# Shaping a minibinder for a Pseudomonas phage tail assembly chaperone-like protein

The surface this binder covers spans strands, loops and helices of its target, a phage tail assembly chaperone-like domain-containing protein from Pseudomonas. The binder has 86 residues in three helices.

Target: MKYFHNPQTGNVNAYEDDAPAHFISAGLVPMSDEEVQAYIQSATAPTTTKADDERKWRDAELVSLMWLRERHRDQREIGGHTTLTAEQFGELLVYIQALRDWPQSPDFPDTQHRPVAPSWIAEHTQ

Starting binder: SFEEVLEEVKEEEKGIAEGMNIEELEEEIKSLMELMGQFVILRLAYKNLGDEEFERIHENIVELLKGQIDVAMKELEKKKAEAAAQ

In silico complex, binder last:
Amino acid sequence: MKYFHNPQTGNVNAYEDDAPAHFISAGLVPMSDEEVQAYIQSATAPTTTKADDERKWRDAELVSLMWLRERHRDQREIGGHTTLTAEQFGELLVYIQALRDWPQSPDFPDTQHRPVAPSWIAEHTQ
Amino acid sequence: SFEEVLEEVKEEEKGIAEGMNIEELEEEIKSLMELMGQFVILRLAYKNLGDEEFERIHENIVELLKGQIDVAMKELEKKKAEAAAQ
Repeated sequence: MKYFHNPQTGNVNAYEDDAPAHFISAGLVPMSDEEVQAYIQSATAPTTTKADDERKWRDAELVSLMWLRERHRDQREIGGHTTLTAEQFGELLVYIQALRDWPQSPDFPDTQHRPVAPSWIAEHTQ
Repeated sequence: SFEEVLEEVKEEEKGIAEGMNIEELEEEIKSLMELMGQFVILRLAYKNLGDEEFERIHENIVELLKGQIDVAMKELEKKKAEAAAQ
């Protein structure tokens, strides 16, 4: 794996060592192994139980939304009815990005300030 | 089983990728790679915390996404070869 820092968001991402350069997002800064280790240590520093629970909630939400994304793609390929409209799918991708950014928010871990899910999402993640 | 899910996901991605043009498929691969990398970071975080359950969950997701990327890359190579033969 090769690791990159996004200076716009403060997030870190990873790509396989043989990933072609044109697939890697623009504006990313390569990280040393020491920088990656420091990032992980900071991101996993001892926190309150509330912060630990909120991070686990966010991570579980991302997992469940991946399956909704996959279902939409499958339905589109079949060419029949899709559960989500194109607009709803766009909203889903925006929500996924907001969830990824949630732990970096000054409001984290306050559950009252969670990224707001599209209103239709609860009907499809049950 | 996980292996059955992995094969289903790969088979579905192949069907999706076959229906895409080269530009669409390159964007698909770029999105899949970015998403996979994010789950790799989460896996490292849960490994460092010693949370074996969440580490395993994220490892399985990374493996599924790697399967999708591999299938999409093969289709991209095929489409580029077909275009070059024109």

Every structure and effect here comes from computational prediction, not measurement. Each step modifies the parent, the best design so far. Substitutions belong to the binder; three-letter residues belong to the target unless marked otherwise.

## E28R, A45Y

Q: Binder Glu28 pairs with Arg73, and binder Ala45 grazes Ile40 and Thr44. If I introduce E28R and A45Y, does predicted binding go down?

A: No, it rises sharply, and this becomes the parent. The arginine pairs with Asp74, the tyrosine rests against Ala43 and Thr44, and binder helix 1 engages Arg71 and Gln75. Charge matching and fuller packing may both help.

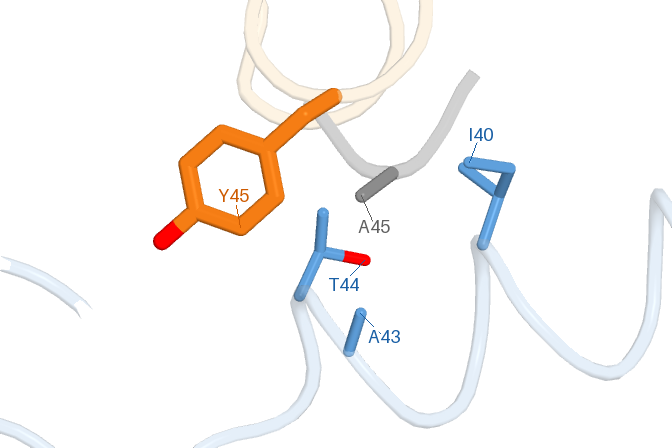
A45Y is shown with Ile40, Ala43 and Thr44 (old side chain gray, new orange, target blue). The close-ups each come from a single predicted structure, whose polar contacts are dashed; a bond that most other predictions lack is treated as absent in the text.

## F39M, Y46R, L64I

Q: Binder Phe39 touches Val63, Ser64 and Trp67, position 46 grazes Ala60, and 64 meets Trp67. Would this variant beat the parent?

A: Probably not; they are predicted to tie, so the parent stays. Methionine loses Trp67, isoleucine keeps it, and arginine remains peripheral, suggesting enough packing survives.

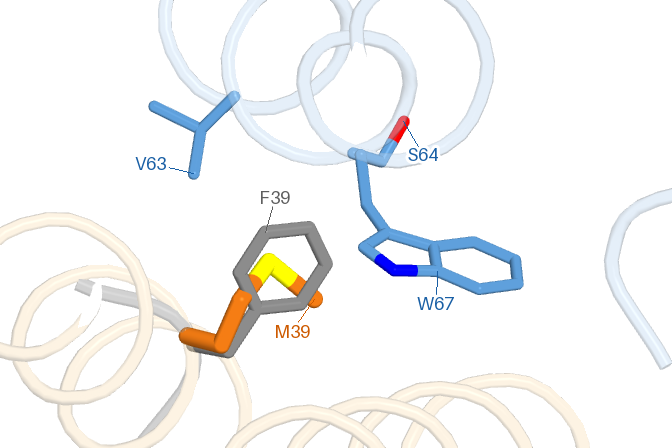
F39M appears beside Val63, Ser64 and Trp67.

## V5E, M36R, E52K

Q: Binder Val5 grazes Arg71, position 36 touches Glu16, and 52 has no steady partner. What would you anticipate?

A: A large predicted decline. Arginine pairs with Glu16, but binder helix 1 loses contacts with Arg71 and Gln75, which may outweigh that gain.

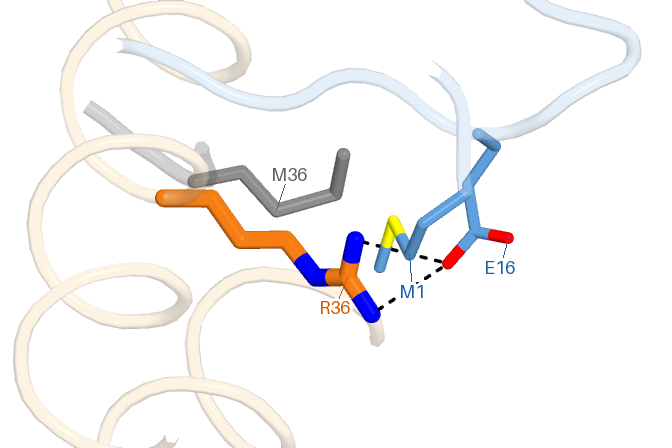
M36R appears with Met1 and Glu16.

## E12S, E34Q, N48Q

Q: Binder Glu12 engages Arg71, Gln75 and Ile78; position 34 hydrogen-bonds to Asn13 and Ser25, and 48 to Gln41 and Thr44. Do these substitutions lower predicted binding?

A: Yes, steeply. Position 34 keeps its bonds, but serine loses its partners and 48 retains only packing. The missing polar contacts probably matter.

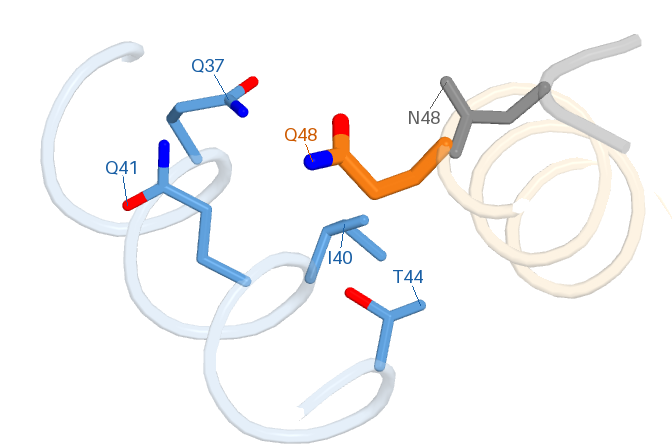
N48Q is shown near Ile40, Gln41 and Thr44.

## V5E, G15E, L35M

Q: Binder Val5 grazes Arg71, position 15 lacks a partner, and 35 touches Met66 and Trp67. If built, would this variant outbind the parent?

A: Most likely, yes; it is predicted to improve and becomes the parent. Binder Glu5 pairs with Arg71, binder Glu15 meets Ile78, and methionine also reaches Glu70. Any could contribute. V5E also appears in an earlier decline, so its company evidently matters.

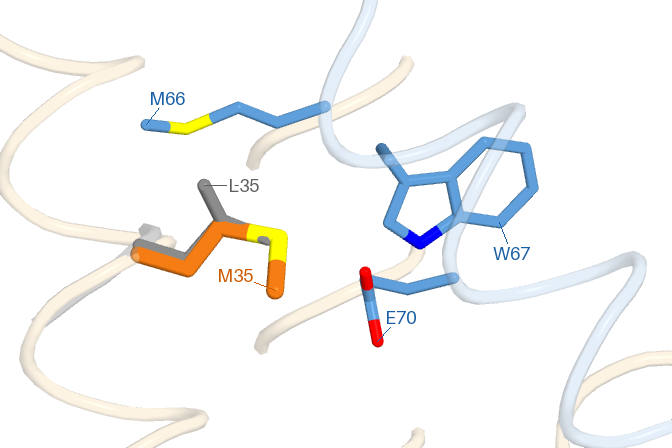
L35M appears beside Met66, Trp67 and Glu70.

## I57H, L65T

Q: Binder Ile57 touches Thr125, and binder Leu65 touches Trp67. What would you expect from these substitutions?

A: Essentially no predicted change, so the parent stays. Histidine keeps Thr125, while threonine only brushes Trp67. These helix 3 positions seem tolerant.

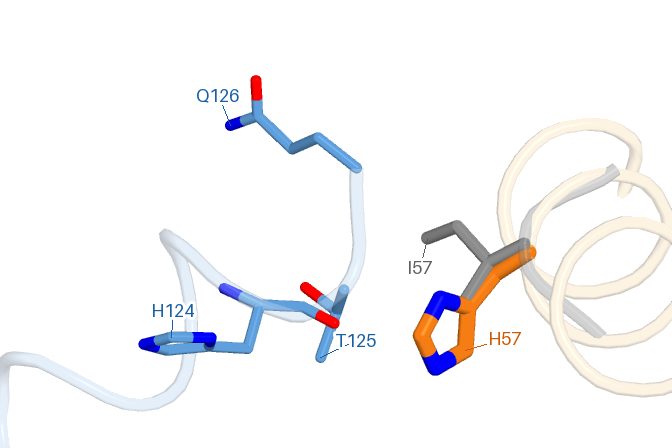
I57H is shown with His124, Thr125 and Gln126.

## K14L, Q38E

Q: Binder Lys14 lacks a partner, while binder Gln38 touches Met66 and makes a backbone hydrogen bond with Asn13. Does predicted binding drop?

A: No, it holds steady, and the parent stays. Glutamate keeps Met66 but loses the bond, which appears dispensable.

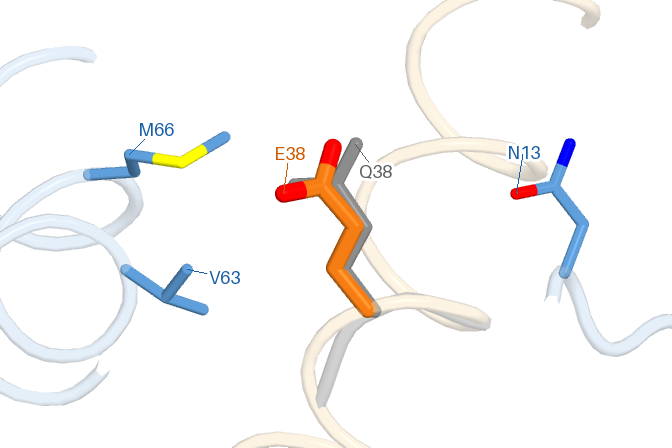
Q38E appears near Asn13, Val63 and Met66.

## E59D, E63Q, K80E

Q: None of these helix 3 positions steadily touches the target. Would the variant beat the parent?

A: Probably not; the predictions are even, and the parent stays. The replacements also lack partners, which likely explains the tie.

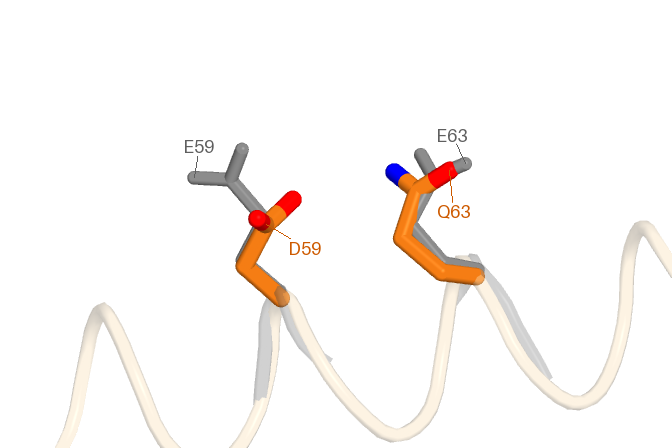
E59D and E63Q are shown, with no target residue close enough to draw.

## R28H, L76M

Q: Binder Arg28 pairs with Asp74, and binder Leu76 grazes Phe23. What outcome would you anticipate?

A: A large predicted decline. Methionine settles against Phe23, but histidine only brushes Asp74 and Glu77, and helix 1 loses Arg71 contacts. Shorter and mostly neutral, histidine probably cannot replace arginine's salt bridge.

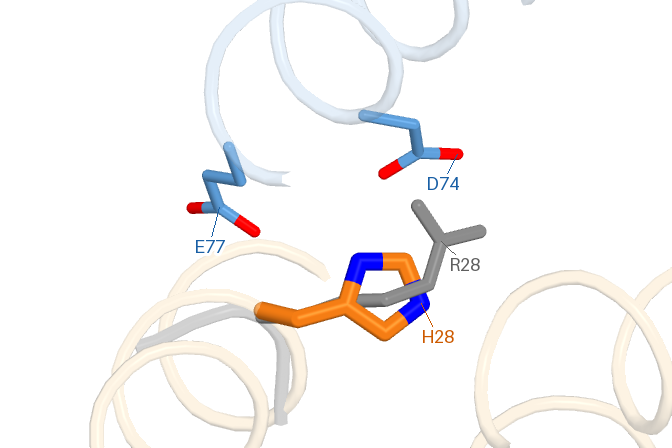
R28H appears near Asp74 and Glu77, with the old binder overlaid on the new pose.

## L44F, L49F, L65A

Q: The binder's leucine at 44 touches Tyr3 and Ile40; those at 49 and 65 touch Thr44 and Trp67, respectively. Does predicted binding go down?

A: Yes, it drops. The ring at 44 adds Tyr39 and Thr44, but positions 49 and 65 disengage, and binder Met35 loses Met66 and Glu70. Local gains seem to cost packing elsewhere.

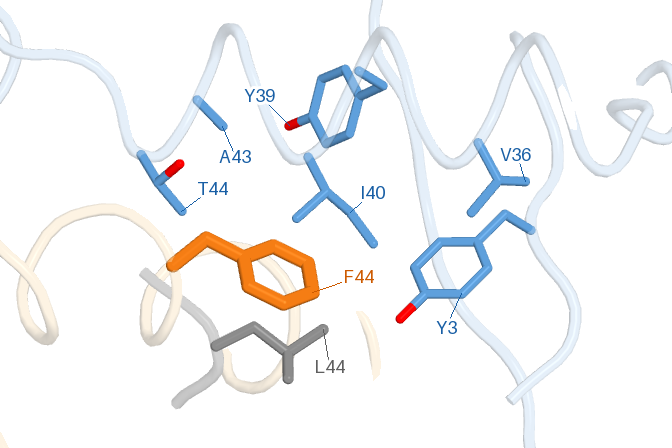
L44F is shown among Tyr3, Tyr39, Ile40 and Thr44.

## V9A, L42A, Q68R

Q: Binder Val9 touches Trp67 and Arg71; position 42 meets Ala60, Val63 and Ser64; and 68 hydrogen-bonds to Trp67. Would this variant beat the parent?

A: Probably not; it is predicted to fall far short. Both alanines lose contact, arginine merely skims Trp67, and the Arg71 salt bridges disappear. Alanine is plausibly too small to fill these sites.

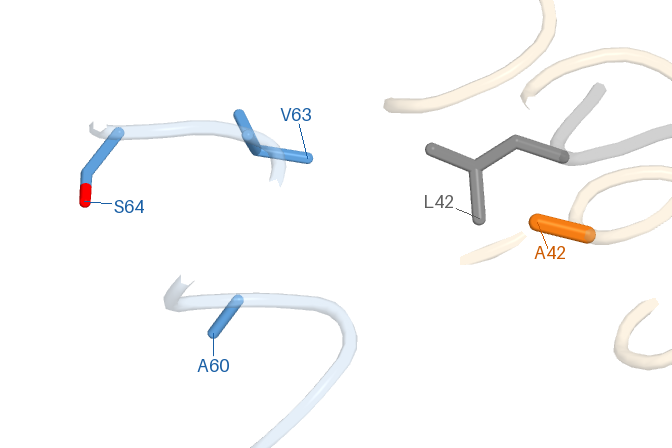
L42A appears beside Ala60, Val63 and Ser64.

## M35E, Y45L, N48Q

Q: Binder Met35 touches Met66, Trp67 and Glu70; position 45 meets Ala43 and Thr44; and 48 hydrogen-bonds to Gln41 and Thr44. What would you expect?

A: Much weaker predicted binding. Glutamate keeps only Trp67, while leucine and glutamine lie against Ile40 and Thr44. Glutamine again misses asparagine's hydrogen bonds, perhaps through its extra length, though it is never tested alone.

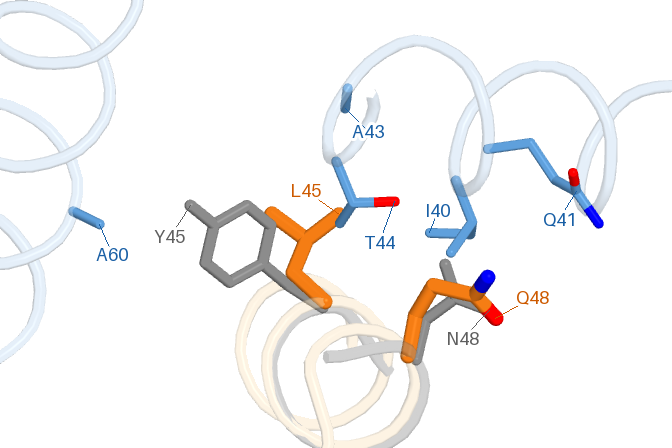
N48Q and Y45L are shown with Ile40, Gln41, Ala43 and Thr44.

## I29K, F39Y

Q: Binder Ile29 touches Phe23, and binder Phe39 meets Val63, Ser64 and Trp67. If I replace both, does predicted binding fall?

A: Yes, it falls. Tyrosine adds hydrogen bonds to the target backbone and lysine still touches Phe23, but binder Glu26 and Met73 both leave that ring. Poorer burial of Phe23 may be responsible.

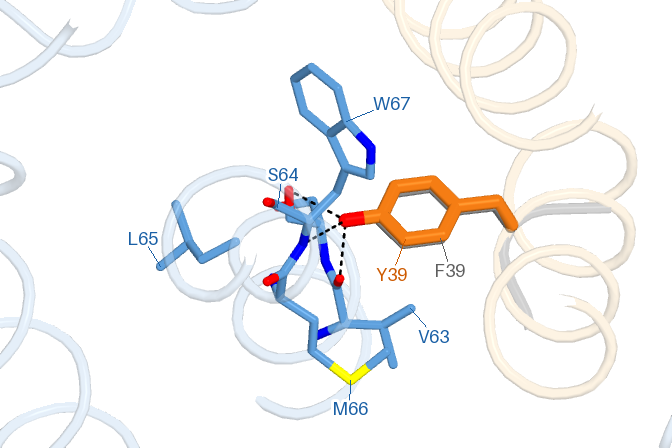
F39Y appears near Val63, Ser64, Met66 and Trp67.

## E5I, K30T, I41Q

Q: Binder Glu5 pairs with Arg71, position 30 touches Phe23, and 41 meets Tyr3, Val12 and Asn13. Would this variant beat the parent?

A: Probably not; it is predicted to fare far worse. No reliable binding arrangement emerges, so contacts cannot explain the result.

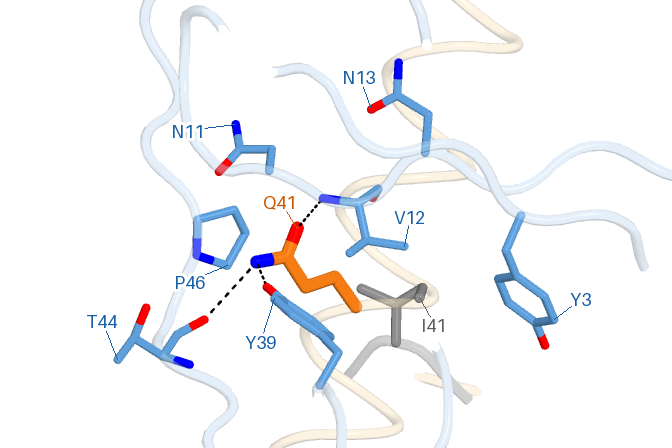
I41Q is shown with Tyr3, Val12 and Asn13.

## I41Y, L42K

Q: Binder Ile41 lies against the target's strands, and binder Leu42 against Ala60, Val63 and Ser64. What would you anticipate?

A: A steep predicted decline. Tyrosine trades Tyr3 and Asn13 for Tyr39 and Ile40, and lysine finds no steady partner. Bulk and charge probably fit poorly in this largely nonpolar region.

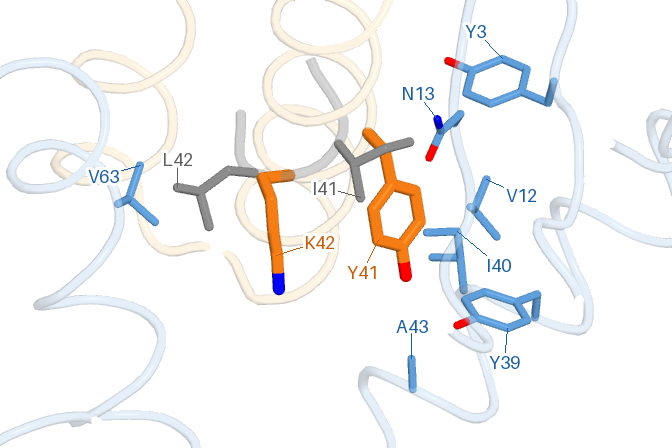
I41Y and L42K appear with Tyr3, Val12, Tyr39 and Val63.

## E15G, R28Y, M36F

Q: Binder Glu15 touches Ile78, position 28 pairs with Asp74, and 36 meets Glu16. Does predicted binding go down?

A: Yes, sharply. Phenylalanine adds Met1, but glycine loses Ile78 and tyrosine loses Asp74. As with R28H, salt bridges to Arg71 also vanish, hinting that binder Arg28 helps position helix 1.

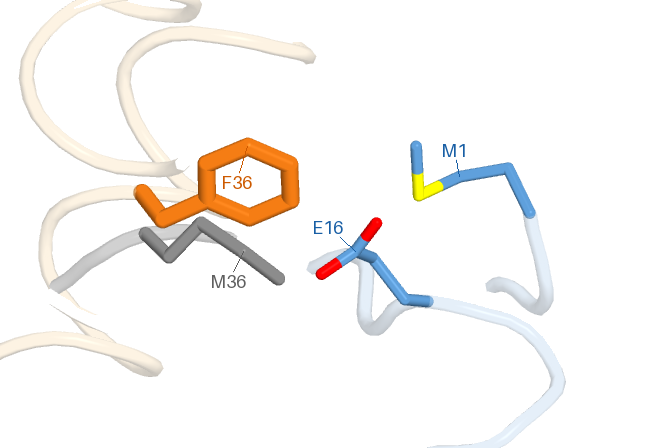
M36F is shown beside Met1 and Glu16.

## E5P, K30R, I41L

Q: Binder Glu5 pairs with Arg71, position 30 touches Phe23, and 41 meets the strands. Would this variant outbind the parent?

A: Probably not; the prediction is far worse. Arginine bonds to the His22 backbone and leucine adds Ala14 and Tyr39, but proline loses Arg71 and may disturb helix 1. The contacts leave the cause uncertain.

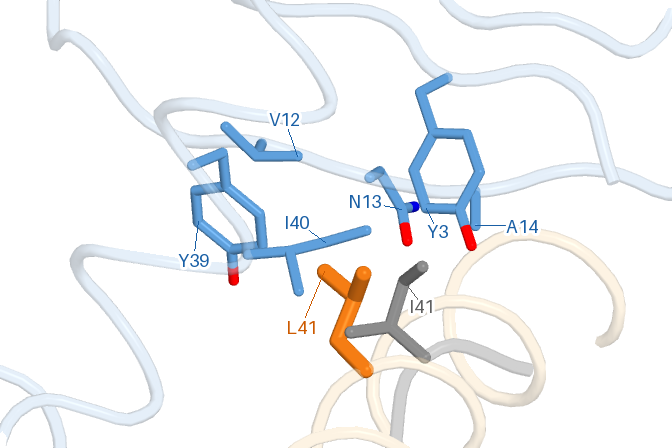
I41L appears among Tyr3, Val12, Ala14 and Tyr39.

## V9E, L44K, L64E

Q: Binder Val9 touches Trp67 and Arg71, position 44 meets Tyr3 and Ile40, and 64 touches Trp67. What would you expect?

A: A large predicted decline. Both glutamates still touch Trp67, lysine trades Tyr3 for Val36, and the Arg71 salt bridges disappear. Burying charges against nonpolar surfaces is probably costly.

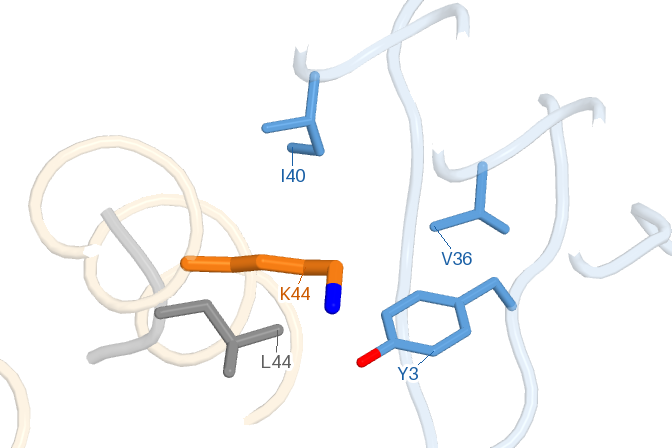
L44K is shown near Tyr3, Val36 and Ile40.

## I29K, L42F

Q: Binder Ile29 touches Phe23, and binder Leu42 meets Ala60, Val63 and Ser64. Does predicted binding drop?

A: Yes, greatly. The binder has no dependable placement, so contacts offer no explanation. I29K with F39Y does less harm, suggesting that phenylalanine may crowd position 42.

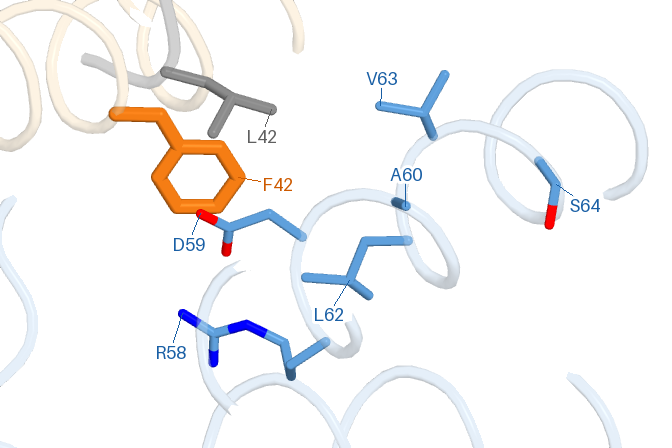
L42F appears with Ala60, Val63 and Ser64.

## What the target wants

The best design carries E28R, A45Y, V5E, G15E and L35M. Its interface is confidently modelled, and its predicted binding far exceeds the starting binder's.

Final binder: SFEEELEEVKEEEKEIAEGMNIEELEERIKSLMEMMGQFVILRLYYKNLGDEEFERIHENIVELLKGQIDVAMKELEKKKAEAAAQ

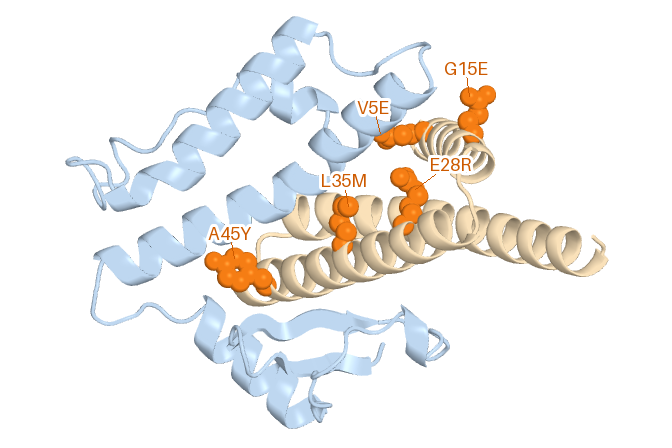
The final complex shows the target in pale blue and the binder in pale orange, with substituted side chains as orange spheres.

The predictions favor a nonpolar core on binder helix 2: isoleucine at 29 against Phe23, methionine at 35 and phenylalanine or methionine at 39 along the helix bearing Trp67, isoleucine at 41 and leucine at 44 against Tyr3, and leucine at 42 against Val63. Near Thr44, they favor tyrosine at 45 and a hydrogen-bonding asparagine at 48.

Beside that core, they favor complementary charges: arginine at binder position 28 for Asp74, and glutamates at 5, 8 and 12 for Arg71, supported by valine at 9. Helix 3 appears more forgiving, especially away from the interface.

Because the substitutions come in groups, these individual preferences are inferences. Taken together, the predictions argue against putting charges in the core, shrinking or enlarging position 42, lengthening 48, or gaining a local contact at the expense of the salt bridges to Arg71 and Asp74.